# Sequence determinants of a helical minibinder on a winged helix-turn-helix regulator

## The site and the two chains

The target was a winged helix-turn-helix transcriptional regulator from *Lactobacillus mulieris*. Its chosen surface posed a mixed chemical problem. An apolar patch of aromatic and aliphatic side chains lay beside a helix bearing both basic and acidic residues, while a separate strand region offered tyrosine, valine and isoleucine. A binder therefore had to bury greasy surface and match charges at the same time. The starting binder was a 63-residue minibinder that met the site with two helices.

Every structure and every outcome described here was computed, and none was measured in an experiment.

Target sequence: MLVTRIKYSYSNGKEEIVPTLIDLTAQLSELEAKVYSCIPKGKANAISQKELAIKVGINPRSVGSIIQKLRTKYFLAIGSSRDYPRSGYFRISSLEEFNQVKNMLINSRDELDRTISCLDKTEFGFN

Starting binder sequence: SREIRRIRQDIVLKIWEIGFLIEELAEEAEKEEDPEEKKRLESKIRRLARAAKPLIKILKALQ

Backbone model:
């Protein structure tokens, strides 16, 4: 999902609601759907927060808030890029692209965690 | 708190991963002509779908 969960029909006749990444804009508010529709697929096509705000016609801070809601409440796979050729948001479109985004997030978080751990130890020991 | 936001981020990433894995397995299962291999792929889909349920529950409880 996952904006939607799709009923999957197994070959044994069993049906189950499975998470999918199918984009169903009918479940979003009009503004949320507009924001999401303006986010391009693929890292190479990333749209900046400023450009997205202009396209949608809203405040850039509102764009950030809406994207966070799309990610956490609707489980839409929206990646962020800060690198060449474009910085901004993009829709993650494959498992391979997802793994690239996940690895970058984990590496950035691990770097931050190492820094914070050093500061915690320094507070006790004064470096 | 930062720890709660980090846990929420990890859960969201896992749910996204499960979704992409299911989509890939479903495409593979649809193309598969060997009924035993098709059943094997569908079993993986079922296990992944069931693993996502508790993750969604935990995420809602953290909000």
């Amino acid at each position: 999902m996952l904006v939607t969960r799709i009923k999957y029909s197994y070959s044994n006749g069993k049906e189950e609601i499975v998470p999918t990444l199918i984009d169903l804009t009918a479940q979003l508010s009009e503004l949320e759907a507009k924001v999401y529709s303006c986010i391009p697929k693929g890292k190479a096509n990333a749209i900046s927060q400023k450009e997205l705000a202009i396209k949608v016609g809203i405040n850039p801070r509102s764009v950030g808030s809406i994207i966070q809601k799309l990610r956490t409440k609707y489980f839409l796979a929206i990646g962020s890029s800060r690198d060449y050729p474009r910085s901004g948001y993009f829709r993650i479109s494959s498992l391979e692209e997802f793994n690239q985004v996940k690895n970058m997030l984990i590496n950035s978080r691990d770097e931050l965690d190492r820094t914070i751990s050093c500061l915690d130890k320094t507070e006790f020991g004064f470096n | 708190s930062r720890e709660i936001r980090r846990i929420r981020q990890d859960i969201v990433l896992k749910i996204w991963e499960i979704g992409f894995l299911i989509e890939e397995l479903a495409e593979e299962a649809e193309k598969e002509e060997d009924p035993e291999e098709k059943k094997r792929l569908e079993s993986k889909i079922r296990r992944l779908a069931r693993a996502a349920k508790p993750l969604i529950k935990i995420l809602k409880a953290l909000q």

Numbering is sequential along each chain. The starting binder served as the first template, the design against which each mutant was compared.

## Helix 2 over the first strands

The first mutant carried E42W. In the template, binder Glu42 lay against target Tyr10 and Ser11 and hydrogen-bonded to Ser11. Predicted affinity for the E42W mutant went up, and it became the template. Trp42 packed on target Ile6 and Val18 instead, and the pose shifted, with some neighboring contacts lost and binder Ile56 newly placed on Phe75. A plausible reason is that a large aromatic side chain suited this apolar strand surface better than a carboxylate did.

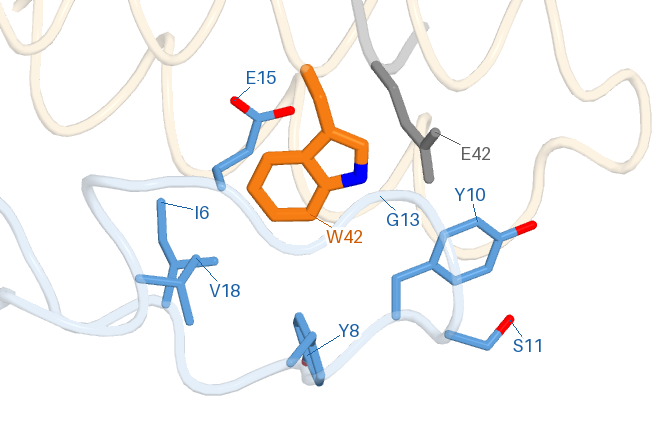
Close-up of E42W near target Ile6, Tyr8, Tyr10, Ser11 and Val18, with the old side chain in gray, the new one in orange and the target residues in blue. Each close-up shows one of several predicted models, with close polar atoms joined by dashes; some don't hold up in repeat predictions, and the text doesn't count them.

## The long face of helix 1

The next mutant combined D10F and W16Y. Binder Asp10 formed a salt bridge with target Arg109, and binder Trp16 packed across Arg71, Phe75, Leu76, Ala77, Ile78, Ile92 and Phe98. The affinity of the double mutant was estimated to be far lower than that of the template, which was retained. The predicted pose was too uncertain for new contacts to be read. Loss of the negative charge opposite Arg109 may have contributed, but the two mutations were not separated.

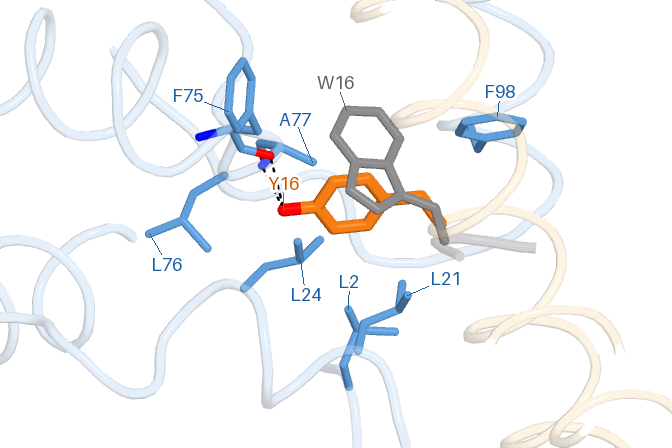
Close-up of W16Y with target Phe75, Leu76, Ala77 and Phe98.

L21F, I22M and W42Y were then introduced together. In the template, binder Leu21 packed on target Leu95, Ile22 on Val3, and Trp42 on Ile6 and Val18. The triple mutant was expected to weaken the complex with the target, and the template stayed in place. Phe21 kept Leu95, Met22 moved to Thr20 and Leu21 of the target, and Tyr42 met Tyr8 and Val18. The polar hydroxyl of tyrosine may have been less welcome on the strands, though the contacts did not single out any one mutation.

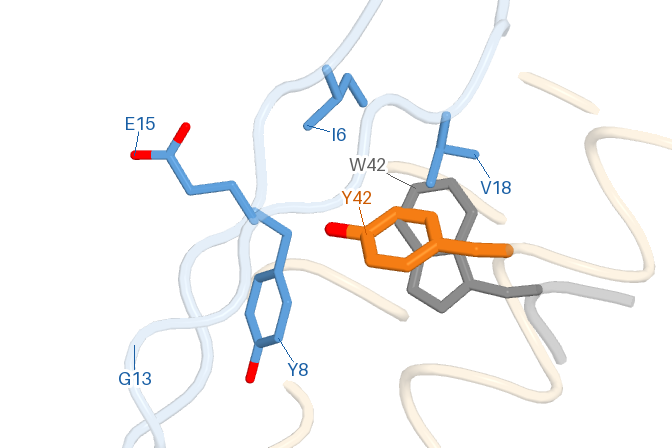
Close-up of W42Y with target Ile6, Tyr8 and Val18.

L13F was paired with A26V. Binder Leu13 packed on target Phe98 and Leu105, and binder Ala26 on Ile6. The pair likely left complex formation unaffected, by the same predictions, and the template was not replaced. Phe13 spread over Phe98, Lys102, Leu105 and Ile106, while Val26 held Ile6. Binder Gln9 gained a hydrogen bond to Arg109, but Ile15 lost Phe75 and Trp16 lost Arg71. These gains and losses may have offset one another.

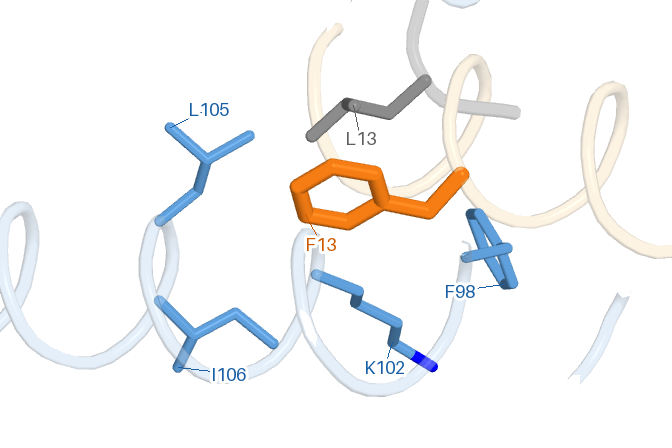
Close-up of L13F with target Phe98, Lys102, Leu105 and Ile106.

## The charged rim and its apolar neighbors

The next mutant carried R6S, L21M and E23D. Binder Arg6 formed a salt bridge with target Asp113 while lying close to the like-charged Arg109. Leu21 packed on Leu95, and Glu23 had no lasting contact. Predicted affinity for the triple mutant went down, so the template was kept. Ser6 made no stable contact, Met21 still covered Leu95, and Asp23 only grazed Met1 and Thr4. Loss of the charge pair with Asp113 is the likeliest cause, although the mutations were tested only together.

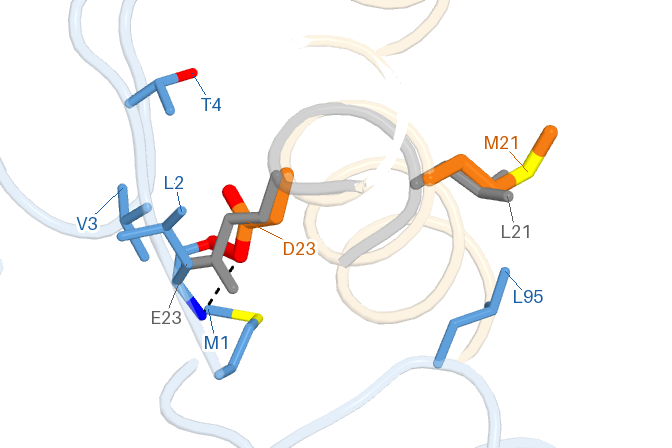
Close-up of L21M and E23D with target Met1, Val3, Thr4 and Leu95, the old binder being laid onto the new pose.

I15N, E17M and R46K followed as a set. Binder Ile15 packed on target Phe75, and Glu17 packed on Phe98 and formed a salt bridge with Lys102. Arg46 lay only at the margin of Glu16 and Ile17. The affinity of this mutant was estimated to be far lower than that of the template, which remained unchanged. Its modelled contacts were not reliable enough to interpret. A polar amide facing Phe75 and a lost charge opposite Lys102 could each have hurt, and their shares are unknown.

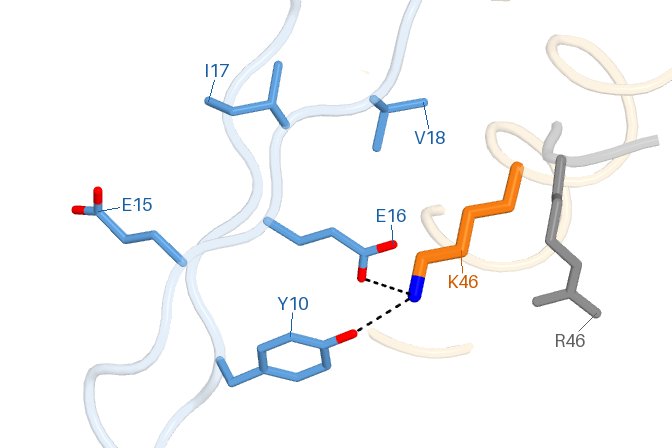
Close-up of R46K with target Tyr10, Glu16, Ile17 and Val18.

Another triple mutant joined R2K, V12I and W42E. Binder Arg2 formed a salt bridge with target Asp113, Val12 packed on Thr72, and Trp42 covered Ile6 and Val18. The combination was expected to weaken the complex with the target, and the template was carried on. No new contacts could be assigned with confidence. R2K and V12I preserved charge and apolar character respectively, so the return of a carboxylate at position 42 is the more plausible cause, but this was not isolated.

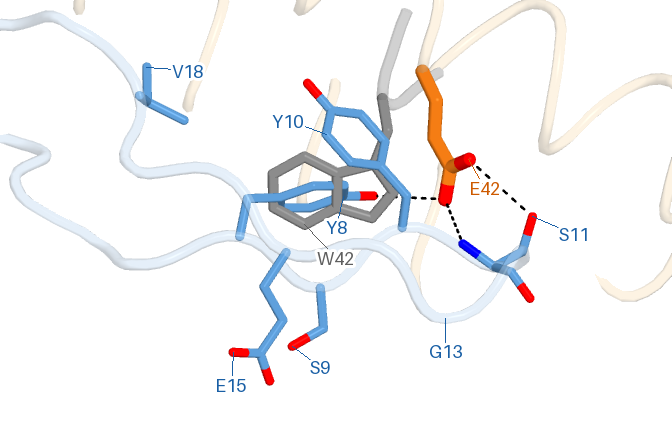
Close-up of W42E with target Tyr8, Tyr10, Ser11 and Val18.

## Tryptophan 16 and the glutamates of helix 1

W16Q was tested alone. As before, Trp16 of the template covered target Arg71, Phe75, Leu76, Ala77, Ile78, Ile92 and Phe98. The mutation likely disfavored complex formation, according to the model, and the template stood. Gln16 kept Phe75, Ala77 and Phe98, and its side chain hydrogen-bonded to the backbone of Leu76, but contact with Arg71, Ile78 and Ile92 was gone. A smaller, polar side chain probably buried too little of the apolar patch for the added hydrogen bond to compensate.

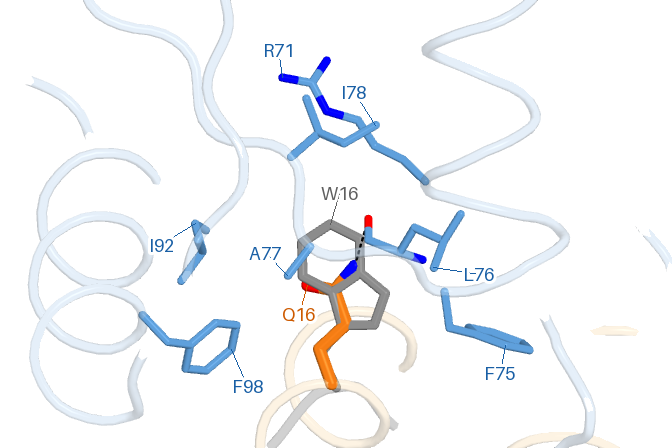
Close-up of W16Q with target Arg71, Phe75, Leu76, Ala77, Ile78, Ile92 and Phe98.

G19S and E24D were combined next. Binder Gly19 lay at the edge of target Val3, and binder Glu24 packed on Leu95. Predicted affinity for the double mutant went down, and the template was not updated. The modelled interface was too uncertain to show where the new side chains settled. The shorter reach of aspartate toward Leu95 is one possible reason, and added bulk at position 19 is another.

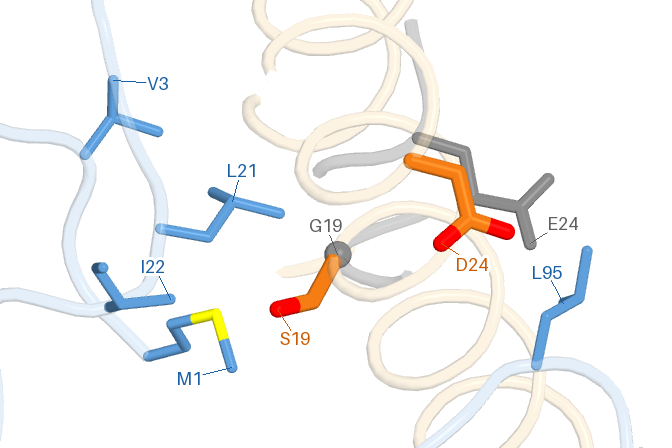
Close-up of G19S and E24D with target Val3, Leu21 and Leu95.

The following mutant held E17D, E24Y and I45V. Glu17 of the template packed on target Phe98 and paired with Lys102, Glu24 packed on Leu95, and Ile45 had no steady partner. The affinity of the triple mutant was estimated to be far lower than that of the template, which was retained. The contacts gave no dependable explanation. Asp17 preserved the charge but was shorter, and Tyr24 removed a charge, so either could have contributed.

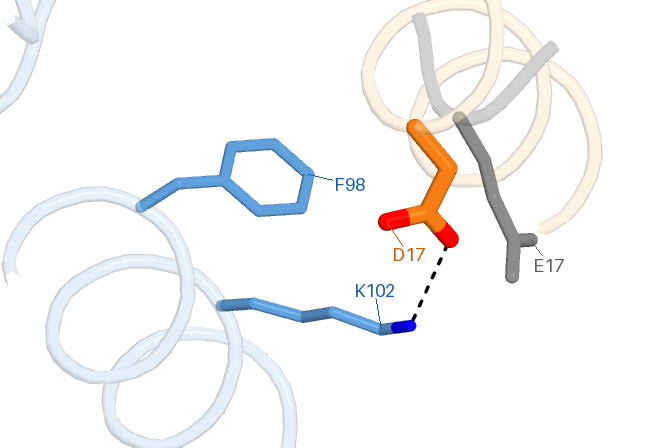
Close-up of E17D with target Phe98 and Lys102.

W16M, E17F and E24Q were then examined together. The template residues were again Trp16 on the apolar patch, Glu17 against target Phe98 and Lys102, and Glu24 on Leu95. This mutant was expected to weaken the complex with the target, and the template persisted. New contacts could not be placed reliably. The loss of tryptophan's broad aromatic surface would agree with the W16Q result, but the removal of two acidic charges confounded the comparison.

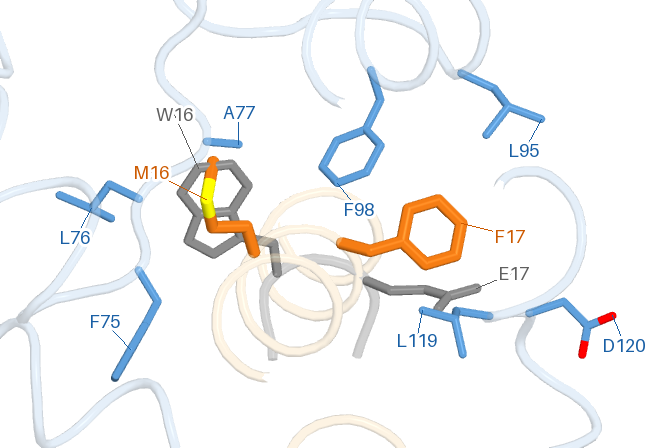
Close-up of W16M and E17F with target Phe75, Leu76, Ala77, Leu95 and Phe98.

## Both ends of the helical pair

Q9E, K53E and L59Y were introduced as a group. Binder Gln9 made only marginal contact with target Arg109, Lys53 had no steady contact, and Leu59 packed on Phe75. The triple mutant likely favored complex formation, with a large predicted gain, and became the template. Glu9 formed a salt bridge with Arg109, Glu53 skirted Val3, and Tyr59 packed on both Thr72 and Phe75. The salt bridge between Glu17 and Lys102 was lost. The new opposite-charge pair at Arg109 offers a simple reason, although the share of each mutation is unknown.

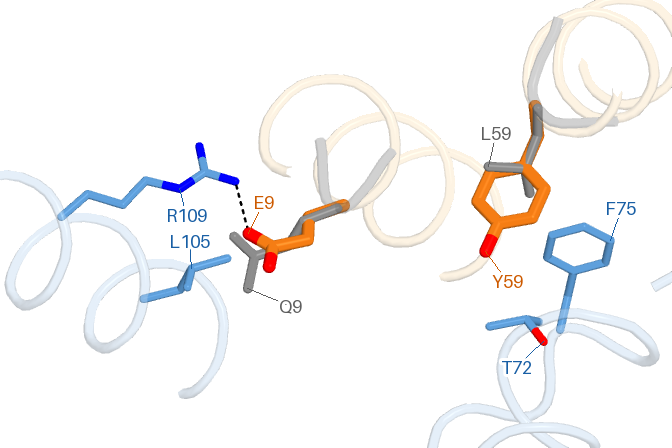
Close-up of Q9E and L59Y with target Thr72, Phe75, Leu105 and Arg109.

F20T and W42F came next. Binder Phe20 packed on target Ala77, Ile92, Ser93, Ser94, Leu95 and Phe98, while Trp42 covered Tyr8 and Val18. Predicted affinity for the double mutant went up, and it replaced the template. Thr20 kept only Ser94 and Leu95, and Phe42 held Tyr8 and Val18. The pose shifted, and binder Arg2 gained a salt bridge with Asp113. That charge pair may have helped, but the contacts do not fully explain why losing so much of Phe20's coverage was tolerated.

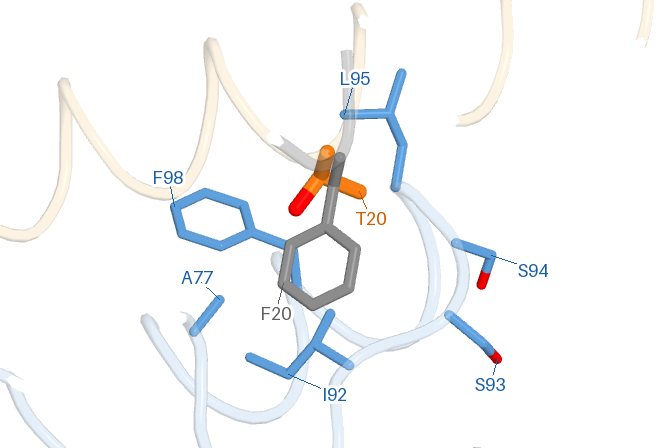
Close-up of F20T with target Ala77, Ile92, Ser93, Ser94, Leu95 and Phe98.

## Around Val18 and Arg109

I45W was tested alone. Binder Ile45 sat at the fringe of target Ile6 and Val18. The affinity of the I45W mutant was estimated to be lower than that of the template, which was kept. Trp45 made only loose contact with Val18, Pro19 and Thr20, and Glu24 lost Ser94. The larger side chain probably added bulk without gaining a firm apolar partner.

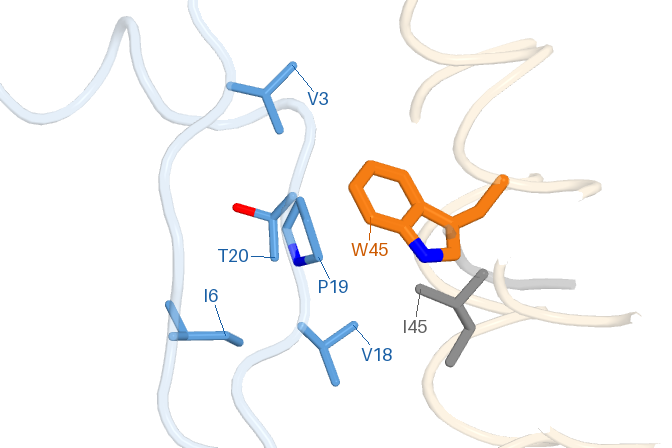
Close-up of I45W with target Ile6, Val18, Pro19 and Thr20.

E9K was paired with K39R. Binder Glu9 formed a salt bridge with target Arg109, and Lys39 had no steady contact. The pair was expected to weaken the complex with the target severely, and the template was left as it was. Lys9 made no lasting contact and Arg39 merely approached Tyr10, while the salt bridges from Arg2 and Arg6 to Asp113 disappeared. Placing a positive charge near Arg109 is the likely cause, since K39R conserved charge at a peripheral site.

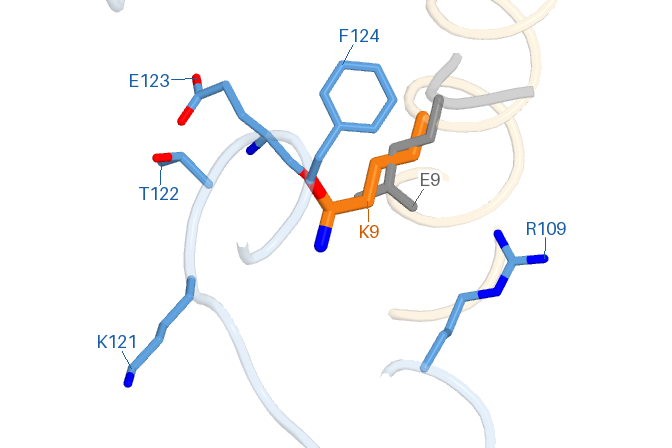
Close-up of E9K with target Arg109, Lys121, Glu123 and Phe124.

D10E, L13F and F42E were combined in another mutant. Binder Asp10 formed a salt bridge with target Arg109, Leu13 packed on Phe98, and Phe42 covered Tyr8 and Val18. The triple mutant likely disfavored complex formation, with a large predicted loss, and the template was unchanged. The new contacts could not be trusted. A charged carboxylate in place of Phe42's apolar ring is a reasonable suspect, though the other two mutations could have contributed.

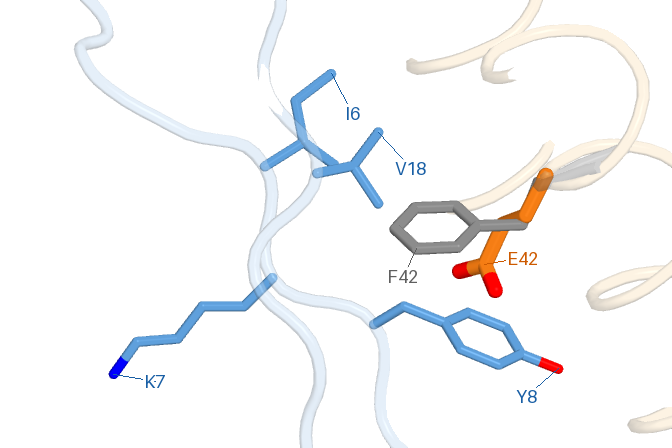
Close-up of F42E with target Ile6, Tyr8 and Val18, the mutant being laid onto the earlier design's pose.

## The assembled complex

The best design overall was the F20T/W42F mutant. Relative to the starting binder it carried Q9E, F20T, E42F, K53E and L59Y, and its predicted affinity was far higher.

Final binder sequence: SREIRRIREDIVLKIWEIGTLIEELAEEAEKEEDPEEKKRLFSKIRRLARAAEPLIKIYKALQ

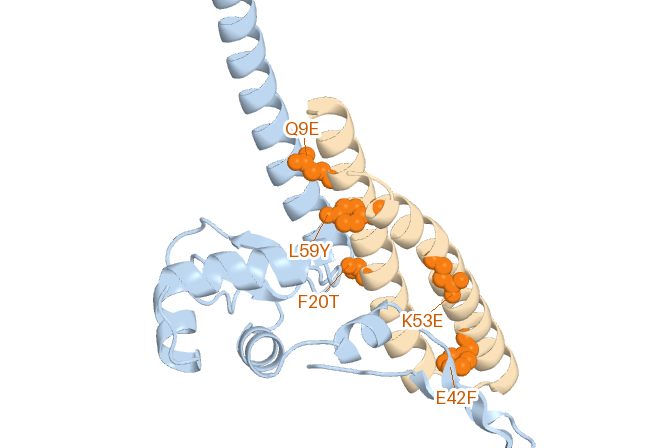
The whole final complex, with the target in pale blue, the binder in pale orange and the side chains that differ from the start as orange spheres.

## What this target asks of a binder

The predictions favored a broad aromatic side chain at binder position 16, where tryptophan spanned target Phe75, Leu76, Ala77, Ile92 and Phe98. Glutamine was worse there on its own, and tyrosine and methionine appeared only in weaker combinations. Position 42 favored an apolar aromatic residue over target Tyr8 and Val18. Tryptophan improved on glutamate directly, and phenylalanine was accepted alongside F20T. Mutants that restored glutamate, always in company, did worse.

Around target Arg109, the predictions favored acidic residues at binder positions 9 and 10, and lysine at position 9 is best avoided. Arginine at positions 2 and 6 suited Asp113, although its replacements were never tested alone. Glutamate at positions 17 and 24 was likewise the safer choice, on confounded evidence. Position 59 accepted tyrosine against Thr72 and Phe75, and position 20 tolerated threonine in the combination tried. Position 45 gave no reward for added bulk. In sum, the predictions favored aromatic surface over the apolar patch and strands, and charges opposite to those of the target along its helix.